# Substitutions in an antibody Fv modelled against Cas1

The target was CRISPR-associated endonuclease Cas1 from Bacteroidota.

Target sequence: MIKRTLFFGNPAYLSTKNEQIVISYPNKEQETKTVAIEDIGVIVLENQQITITNGLLEKLTNNNVALINCDQYHLPIGLLMPLNGHTEQSERFKNQINASVPLKKKLMATNH

Starting Fv, with heavy (HC) and light (LC) chains each numbered sequentially: VH: EVQLVESGGVLVKPGGSLKLSCAASGFTFDDYWMSWVRQTPEKRLEWVATINDDGTSTYYTDDVKGRFTVSRDNARNNLFLQMSHLRSEDTGIYYCSRGNPLLPPDFWGRGTTLTVSS VL: DIQMTQSPTSLSVSVGETVTITCRISENGYNFVAWYQQKEGKSPQLLVYAASKLEDGVPSRFSGSGSGTQYSLKINSLQSEDFGNYYCQHYHIGRLTFGGGTKVEIK

Predicted structure:
């Protein structure tokens, strides 16, 4: 199964309903969008005006979705990790993070 | 046609309790966040409370916390404001309005008048 | 606590004049600012949202501008139906804050 990367470069409100991520926008011309959480591999929160509910964080964690937050210069600075995934999931995140290039630098290089 | 109709506003003595209702029609009610906003006799607009689309999150202005409870019944397209320990400062016209987390209220009802007086 | 200071409190103007109303927010508003018109005996009507986006059906003589802590509503060539009260509003994730209002009345 191919997992999607969702990139949020603009203000948005991120919540969950019916095992979907629900994306609300600050523009009436942009309708609310949904994406099935099972289809998502990575979420990148680049904008300072993104809000995410704890309910969505729980669903993302339970579905092994990597969530990355960025600073005001669009540089990745954080990664959400499940506390209970210390075997296979810890190894996967360790491989992604420690693969010779910090995740911060990799995302900064592709952000523009 | 979008409509919001508030009801239940009456004269109440200080310390009293009252429940306001707002009936919604002409749109998919459970897709919207709902708010109560009151207008004082001096014409100031004061936000009172907000409830999200499925009712799992509520937000209140500080001076009504512990006295007012916002709730909704999505099956019947109703919004409610349960008020207790009413004060004279709660006097005003109470509007319900619809919105979402990143957009302002775009439709307001006609209001219902609450008077808190001895 | 977000505080909004709206000025002026009132304006006495003639039809055809240009009106500017300002609103200052105690912290960065991030353009989550709306403007409402309220005519006597009516509920508020949305004019502008996201600081500068005109609500559908609102005449183009209305415009919003600003960023950060300072926002403005401008009414070019004011018409007789534009008299009434105007309010700025900051909105953020269910929380609403209103300015004190501006009464625009005929000179």
């Amino acid at each position: 199964m191919i997992k999607r990367t969702l990139f949020f470069g603009n203000p948005a409100y991120l919540s969950t309903k019916n095992e979907q991520i629900v994306i609300s926008y600050p523009n009436k011309e942009q309708e609310t969008k949904t994406v099935a959480i099972e289809d998502i591999g990575v979420i990148v929160l680049e904008n300072q005006q993104i809000t995410i509910t704890n309910g969505l964080l729980e669903k993302l964690t339970n579905n092994n979705v990597a969530l990355i937050n960025c600073d005001q210069y669009h540089l990745p600075i954080g990664l959400l990790m499940p506390l209970n995934g210390h075997t296979e999931q810890s190894e996967r995140f360790k491989n992604q993070i420690n693969a010779s290039v910090p995740l911060k630098k990799k995302l900064m290089a592709t952000n523009h | 046609e979008v409509q919001l109709v508030e009801s239940g506003g009456v004269l109440v003595k200080p310390g009293g309790s009252l429940k306001l209702s707002c009936a919604a029609s002409g749109f998919t009610f459970d897709d919207y966040w709902m708010s109560w906003v009151r207008q004082t006799p001096e014409k100031r607009l004061e936000w009172v409370a907000t409830i999200n689309d499925d009712g799992t999150s509520t937000y209140y202005t500080d001076d009504v916390k512990g006295r007012f409870t916002v709730s909704r019944d999505n099956a019947r397209n109703n919004l409610f404001l349960q008020m207790s320990h009413l004060r004279s400062e709660d006097t005003g016209i109470y509007y319900c309005s619809r919105g979402n987390p990143l957009l302002p209220p775009d439709f307001w009802g006609r209001g219902t008048t609450l008077t808190v007086s001895s | 606590d977000i505080q909004m200071t709206q000025s002026p409190t009132s304006l006495s103007v003639s039809v055809g004049e240009t009106v500017t109303i300002t609103c200052r927010i105690s912290e960065n508003g991030y353009n989550f600012v709306a403007w409402y018109q309220q005519k006597e005996g009516k509920s508020p009507q949305l004019l502008v949202y996201a600081a500068s986006k005109l609500e559908d059906g609102v005449p183009s003589r209305f415009s919003g501008s600003g960023s950060g802590t300072q926002y403005s509503l401008k009414i070019n060539s004011l018409q007789s139906e534009d008299f009434g009260n105007y309010y700025c509003q900051h909105y953020h994730i269910g929380r609403l804050t209103f300015g004190g209002g501006t009464k625009v009345e005929i000179k």

All structures and binding effects described here were predicted by computation, and none was measured experimentally.

## LC p.Glu55Lys

The first variant reversed the charge of LC Glu55 in CDR-L2, which formed a salt bridge with target Lys28. Placed in the starting design, the initial reference, the substitution seemed highly unfavorable to predicted binding. No reliable bound structure emerged, plausibly because an attraction had become a repulsion between two lysines.

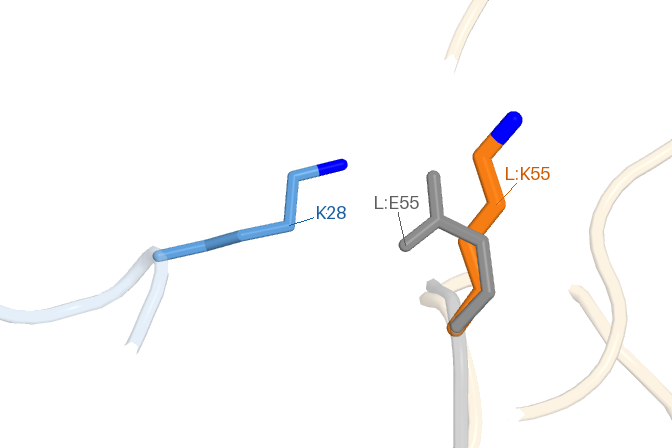
LC p.Glu55Lys overlaid on the reference pose near target Lys28, with the old side chain gray, the new one orange and the target blue. In every panel, a dashed line is a polar contact in that particular model; some don't hold up in repeat predictions, and the text doesn't count them.

## HC p.Leu102Phe and LC p.Phe32Leu

HC Leu102 in CDR-H3 lay against target Ala12, Tyr13, Tyr25 and Pro26, while LC Phe32 in CDR-L1 grazed target Pro11, Pro26 and Gln49. The takeaway for exchanging their side chains was that predicted binding deteriorated sharply. The Fv could not be placed with confidence. Phenylalanine may have crowded a site fitted to leucine, although the lost LC ring could also have mattered.

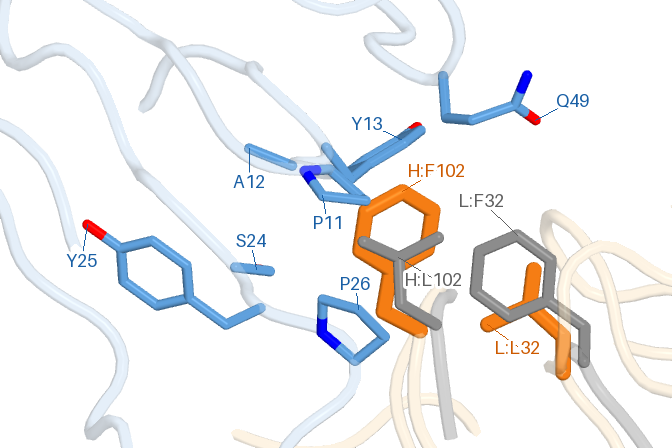
HC p.Leu102Phe and LC p.Phe32Leu with target residues including Tyr13, Tyr25, Pro26 and Gln49.

## HC p.Leu102Phe and HC p.Leu103Ile

The same phenylalanine was next paired with isoleucine in place of HC Leu103, which contacted target Pro26, Asn27 and Lys28. For this variant, binding probably deteriorated greatly, according to the prediction. The pose was again uncertain. Added bulk and branching nearer the backbone could each have disturbed the fit of CDR-H3.

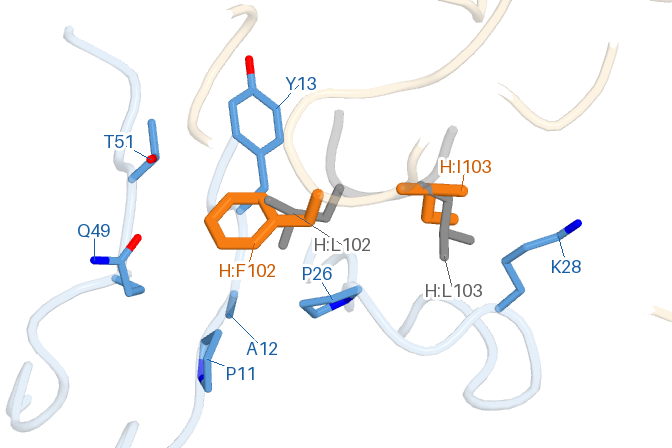
HC p.Leu102Phe and HC p.Leu103Ile with target residues including Ala12, Tyr13, Pro26 and Lys28.

## LC p.Gly29Ala and LC p.Phe32Tyr

In CDR-L1, a methyl group was added to LC Gly29, which had no stable target contact, and a hydroxyl to the loosely engaged LC Phe32. Prediction placed this variant above the reference, and both substitutions were carried forward. LC Tyr32 rested against target Pro26, whereas LC Ala29 still made no lasting contact. Aromatic rings pack well against proline, which may explain the gain, but alanine could also have steadied the loop.

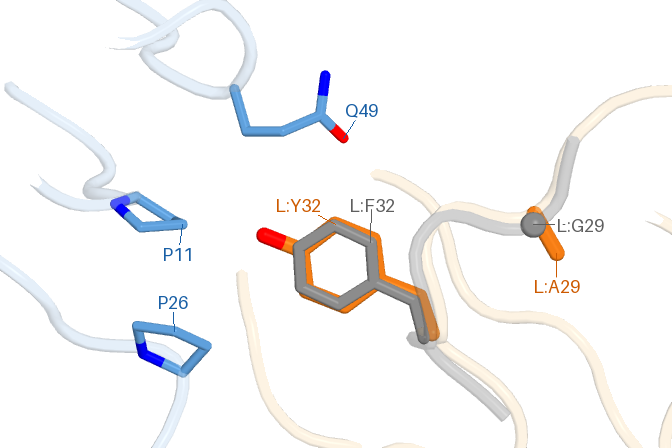
LC p.Gly29Ala and LC p.Phe32Tyr with target Pro11, Pro26 and Gln49.

## HC p.Leu102Ser and LC p.Tyr49Glu

Serine replaced HC Leu102 amid target Ala12, Tyr13, Tyr25 and Pro26, and glutamate replaced the framework residue LC Tyr49, which lay along target Lys28. Bearing these substitutions, the Fv was predicted to bind far less strongly. No dependable pose was found. Both changes traded packing surface for polarity, and an extra acid near the lysine apparently did not compensate.

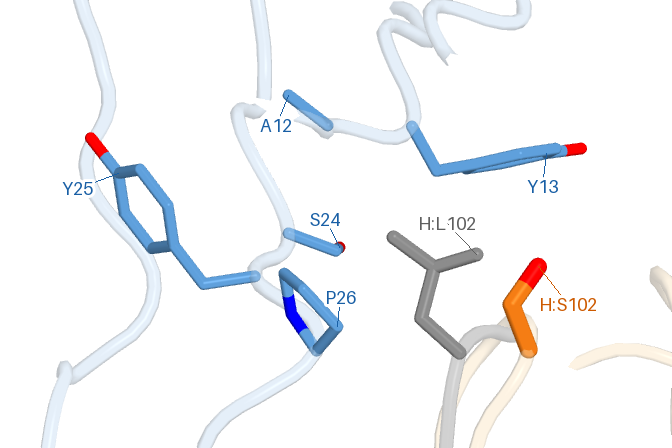
HC p.Leu102Ser overlaid on the reference pose with target Ala12, Tyr13, Ser24, Tyr25 and Pro26.

## LC p.Glu55Leu

LC Glu55, the salt-bridge partner of target Lys28, was changed to uncharged leucine. The computed verdict was a severely impaired binder. Its contacts could not be assigned with confidence. Because leucine brought no repelling charge, the result suggested that losing the carboxylate was costly in itself.

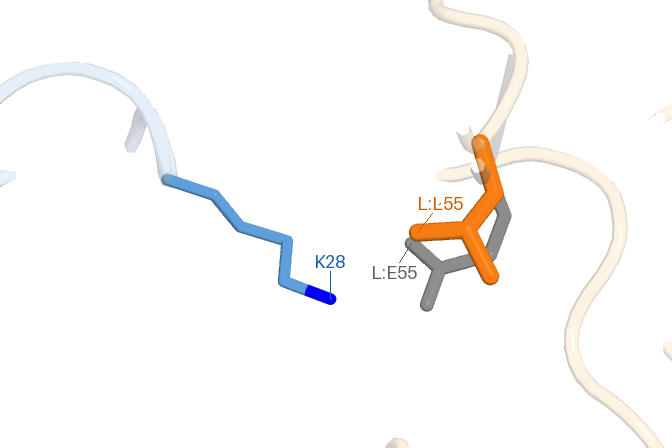
LC p.Glu55Leu overlaid on the reference pose with target Lys28.

## HC p.Pro101Thr and LC p.Tyr30Thr

Threonine replaced both HC Pro101 in CDR-H3, which contacted target Tyr13, and LC Tyr30 in CDR-L1, which contacted target Gln49. In the reference background, the pair seemed unfavorable to modelled binding. HC Thr101 still met target Tyr13, but LC Thr30 only brushed target Gln49. The cost may have come from that thinner contact or from losing proline's restraint on the loop.

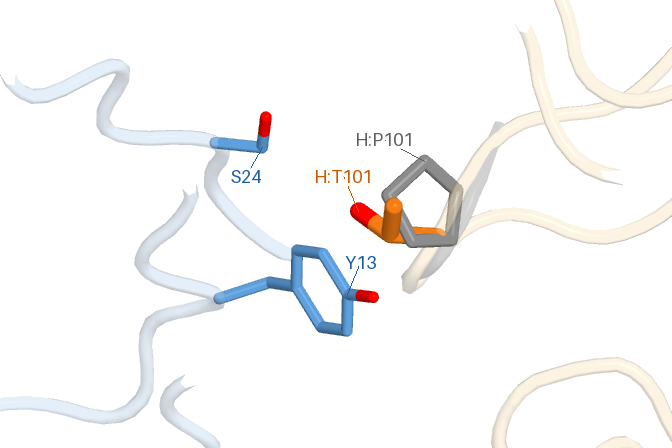
HC p.Pro101Thr with target Tyr13 and Ser24.

## LC p.Tyr30Phe and LC p.Tyr32Ile

LC Tyr30, beside target Gln49, lost its hydroxyl, and LC Tyr32, against target Pro26, became isoleucine. The upshot was a steep decline in predicted binding. The complex had no well-defined arrangement. Removing the ring from the target proline was the more drastic chemical change and the likelier cause, though it was not tested alone.

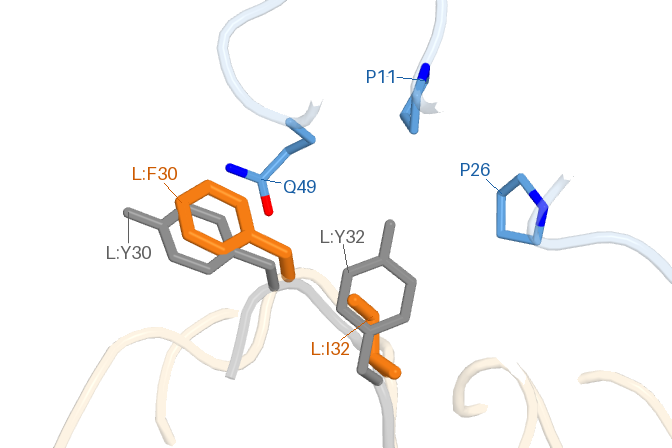
LC p.Tyr30Phe and LC p.Tyr32Ile overlaid on the reference pose with target Pro11, Pro26 and Gln49.

## HC p.Asp30Glu and HC p.Trp33Leu

In CDR-H1, glutamate replaced HC Asp30, which just reached target Lys17, and leucine replaced HC Trp33, which lay against target Tyr13. Modelling indicated that this variant's binding probably deteriorated. HC Glu30 remained marginal to target Lys17, and HC Leu33 held no consistent target contact. Loss of the broad indole surface against the tyrosine was the simplest explanation.

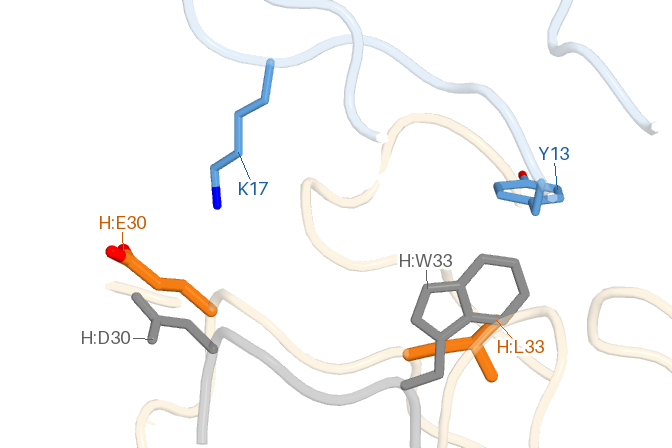
HC p.Asp30Glu and HC p.Trp33Leu with target Tyr13 and Lys17.

## LC p.Tyr30Asn and LC p.His92Phe

Asparagine replaced LC Tyr30 next to target Gln49, and phenylalanine replaced LC His92, a CDR-L3 residue without a persistent target contact. The calculation put this variant above the reference, and it became the new reference. LC Asn30 kept the contact with target Gln49, LC Phe92 lightly touched target Thr51, and HC Pro101 gained packing against target Ser24. A ring thus appeared dispensable at LC position 30. The interface may have settled more closely, but neither substitution could be credited separately.

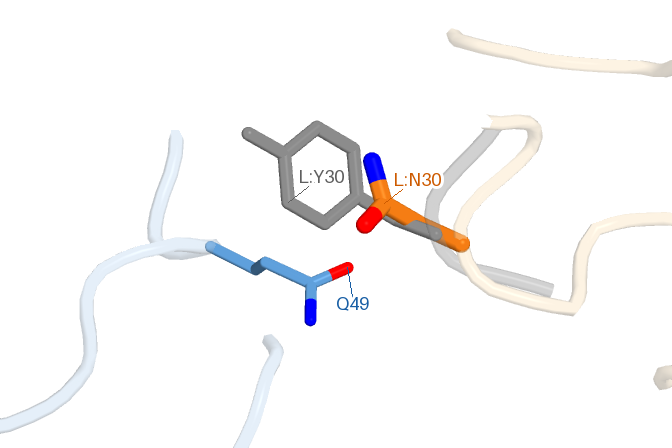
LC p.Tyr30Asn with target Gln49.

## LC p.Glu55Tyr

Tyrosine was introduced at LC Glu55, opposite its charged partner, target Lys28. With this substitution, the Fv was expected to bind much less strongly. LC Tyr55 did lie against the lysine, but that target residue lost its salt bridge to HC Asp106 and its packing with LC Tyr49. HC Pro101 also lost its packing against target Ser24. The glutamate therefore seemed to support a wider network that a neutral ring could not maintain.

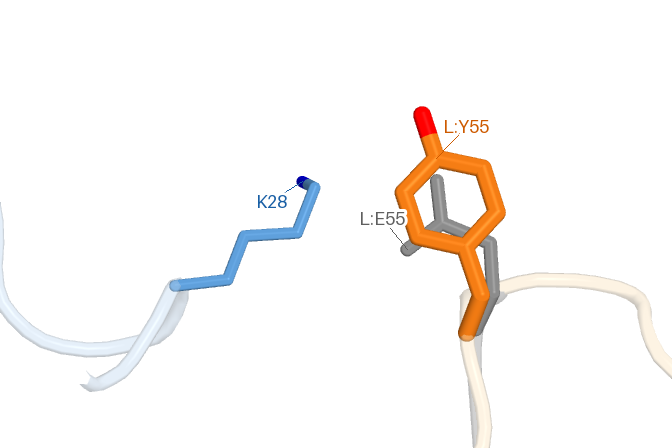
LC p.Glu55Tyr with target Lys28.

## LC p.Lys53Arg

Arginine replaced LC Lys53 in CDR-L2, which made only glancing contact with target Asn27. The predicted verdict was a roughly equivalent binder, and the reference kept its lysine. LC Arg53 packed more fully against target Asn27, so the position seemed to accept either long, basic side chain, with no evident reward for the added contact.

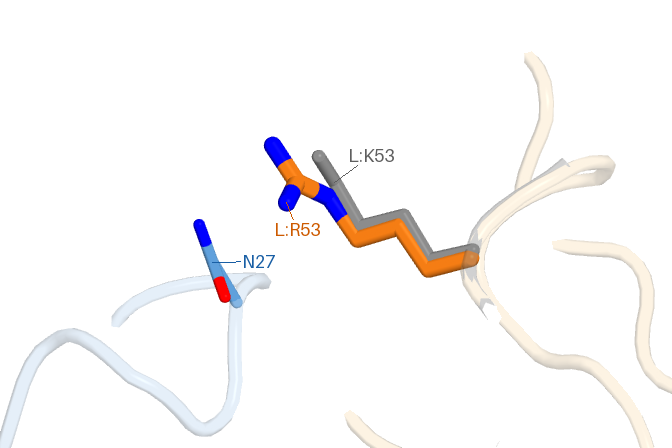
LC p.Lys53Arg with target Asn27.

## HC p.Asn100Gly

This substitution removed the side chain of HC Asn100, a CDR-H3 residue that did not consistently touch the target. Placed in the reference, it appeared favorable to predicted binding and was carried forward. HC Gly100 made no stable contact either, but LC Ile93 in CDR-L3 regained the packing against target Thr51 seen in the starting design. Direct contacts did not explain the gain; glycine may have let CDR-H3 adopt a less strained conformation.

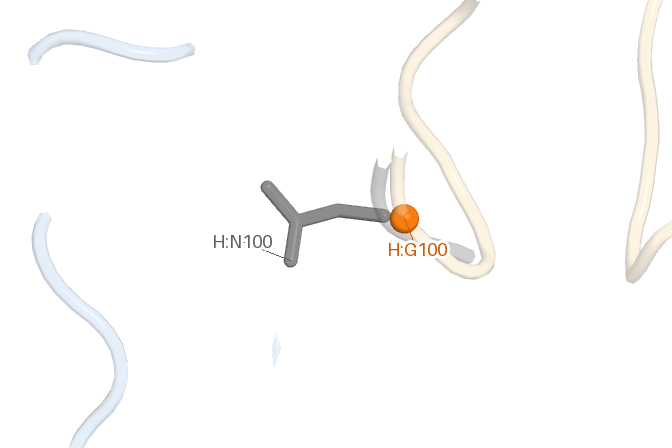
HC p.Asn100Gly, with no target residue near enough to be drawn.

## LC p.Asn30Phe and LC p.Tyr32Ile

Phenylalanine and isoleucine replaced LC Asn30 and LC Tyr32, which contacted target Gln49 and Pro26, respectively. For this variant, the model pointed to a probable large loss of binding. No trustworthy pose resulted, as with the same residue pair in the earlier background. A ring at LC position 30 apparently could not stand in for one at position 32.

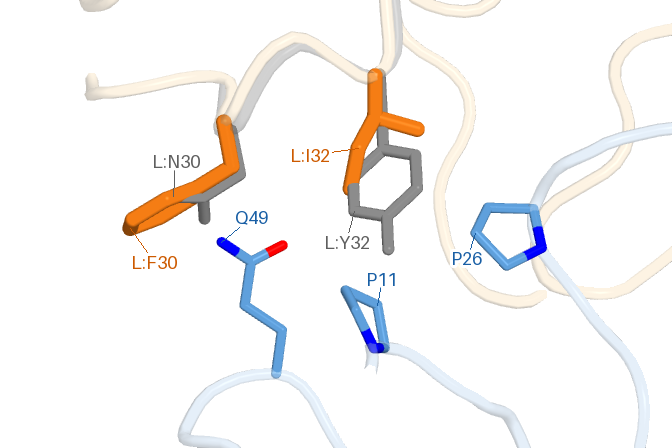
LC p.Asn30Phe and LC p.Tyr32Ile overlaid on the reference pose with target Pro11, Pro26 and Gln49.

## LC p.Tyr32Val and LC p.Tyr49Trp

Valine replaced LC Tyr32 at target Pro26, and tryptophan replaced LC Tyr49. By this stage LC Tyr49 lay along target Lys28 and formed hydrogen bonds to its backbone and to target Asn27. Computed binding fell far below that of the reference. LC Val32 had no stable target contact, and LC Trp49 touched target Asn27 and Lys28 without the hydrogen bonds. Packing was also lost between HC Asp106 and target Lys28, and between LC Lys53 and target Asn27. Valine was probably too short, and tryptophan could not reproduce the hydroxyl's bonds; either may have dominated.

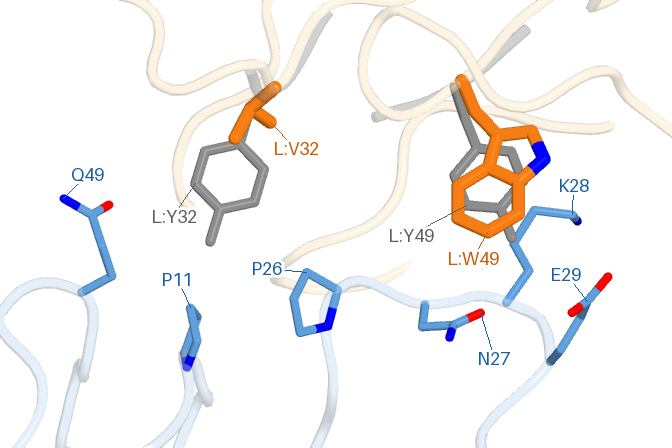
LC p.Tyr32Val and LC p.Tyr49Trp with target residues including Pro26, Asn27 and Lys28.

## HC p.Pro101Tyr

Tyrosine replaced HC Pro101, which sat against target Tyr13 and Ser24. Carrying this substitution, the Fv was predicted to bind far more weakly. Its position on the target was unresolved. Together with the milder loss in the threonine-containing variant, this suggested a site with little room, suited to a compact, rigid residue.

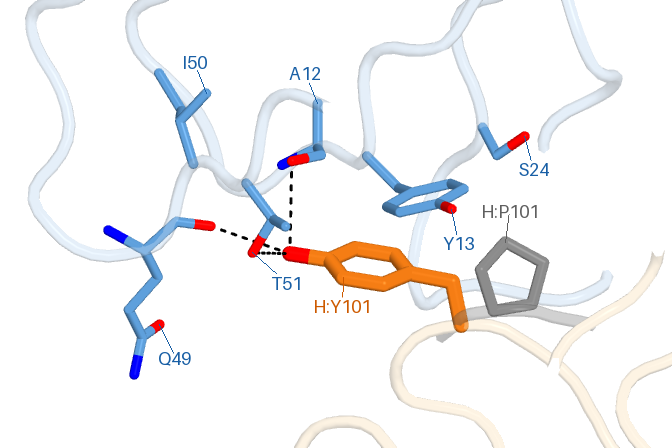
HC p.Pro101Tyr with target residues including Tyr13, Ser24 and Thr51.

## LC p.Tyr32Lys and LC p.Phe92Trp

LC Tyr32, against target Pro26, became lysine, and LC Phe92, which skimmed target Thr51, became tryptophan. The modelled verdict was a greatly impaired binder. No convincing complex was obtained. A flexible, charged side chain was probably a poor partner for proline, although the larger CDR-L3 ring may have contributed.

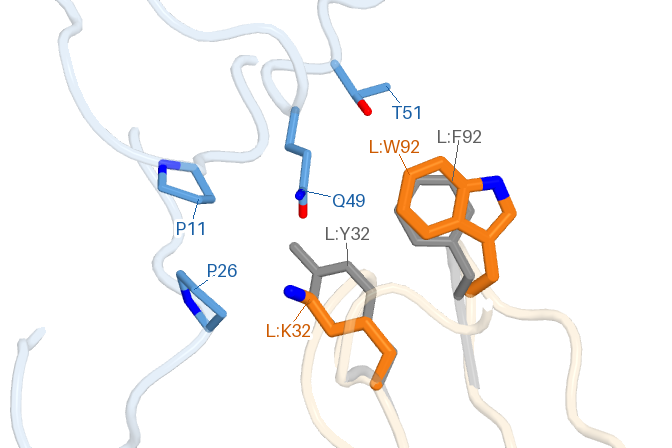
LC p.Tyr32Lys and LC p.Phe92Trp overlaid on the reference pose with target Pro11, Pro26, Gln49 and Thr51.

## HC p.Leu103Ile and LC p.Glu55Trp

Isoleucine replaced HC Leu103, which ran along target Pro26, Asn27 and Lys28, and tryptophan replaced LC Glu55, which paired with that lysine. The combination seemed strongly unfavorable to predicted binding. The new contacts could not be reliably determined. Loss of the carboxylate matched every other variant at LC position 55, so the effect of isoleucine itself remained unknown.

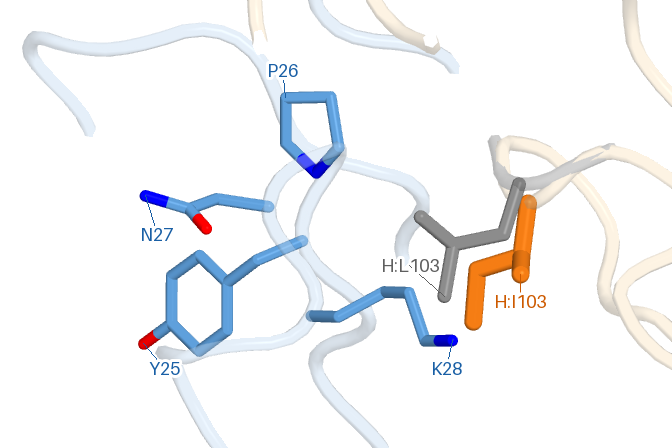
HC p.Leu103Ile overlaid on the reference pose with target Tyr25, Pro26, Asn27 and Lys28.

## Final design

The best design combined HC p.Asn100Gly with LC p.Gly29Ala, p.Tyr30Asn, p.Phe32Tyr and p.His92Phe. It was predicted to bind far better than the starting Fv, and its interface was modelled with moderate confidence.

Final sequence: VH: EVQLVESGGVLVKPGGSLKLSCAASGFTFDDYWMSWVRQTPEKRLEWVATINDDGTSTYYTDDVKGRFTVSRDNARNNLFLQMSHLRSEDTGIYYCSRGGPLLPPDFWGRGTTLTVSS VL: DIQMTQSPTSLSVSVGETVTITCRISENANNYVAWYQQKEGKSPQLLVYAASKLEDGVPSRFSGSGSGTQYSLKINSLQSEDFGNYYCQHYFIGRLTFGGGTKVEIK

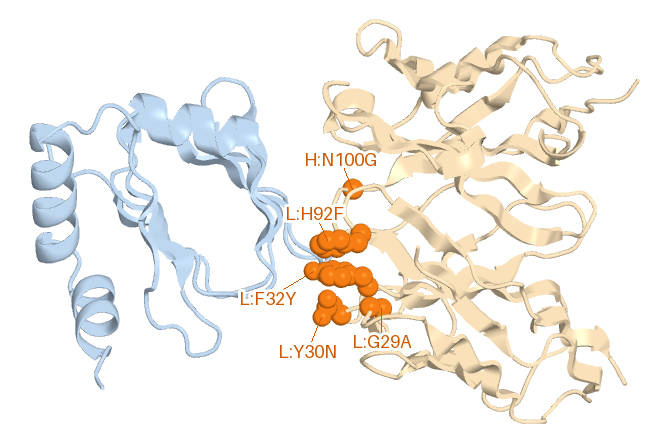
The whole final complex, with the target pale blue, the Fv pale orange and side chains that differ from the start as orange spheres.

## What the predictions favored

The clearest preference was for an acidic setting around target Lys28. LC Glu55 and HC Asp106 supplied salt bridges, while LC Tyr49 added packing and hydrogen bonds to the same target loop. Basic, aliphatic and aromatic replacements of LC Glu55 were all strongly disfavored.

The predictions also favored closely fitted nonpolar surfaces around target Tyr13 and Pro26: a large ring at HC Trp33, compact HC Pro101, aliphatic HC Leu102 and Leu103, and aromatic LC Tyr32. Much of this evidence came from paired substitutions, so the individual requirements were less certain. HC Asp53 paired with target Lys17, and LC Ile93 lay against target Tyr13 and Thr51, but neither was varied.

Predicted gains came from changes around this core, including glycine at HC position 100 and the pairing of LC Asn30 with LC Phe92. The changes to avoid, on these predictions, were removing the charge at LC position 55, removing the ring at LC position 32 or HC position 33, and reshaping the Pro-Leu-Leu segment of CDR-H3.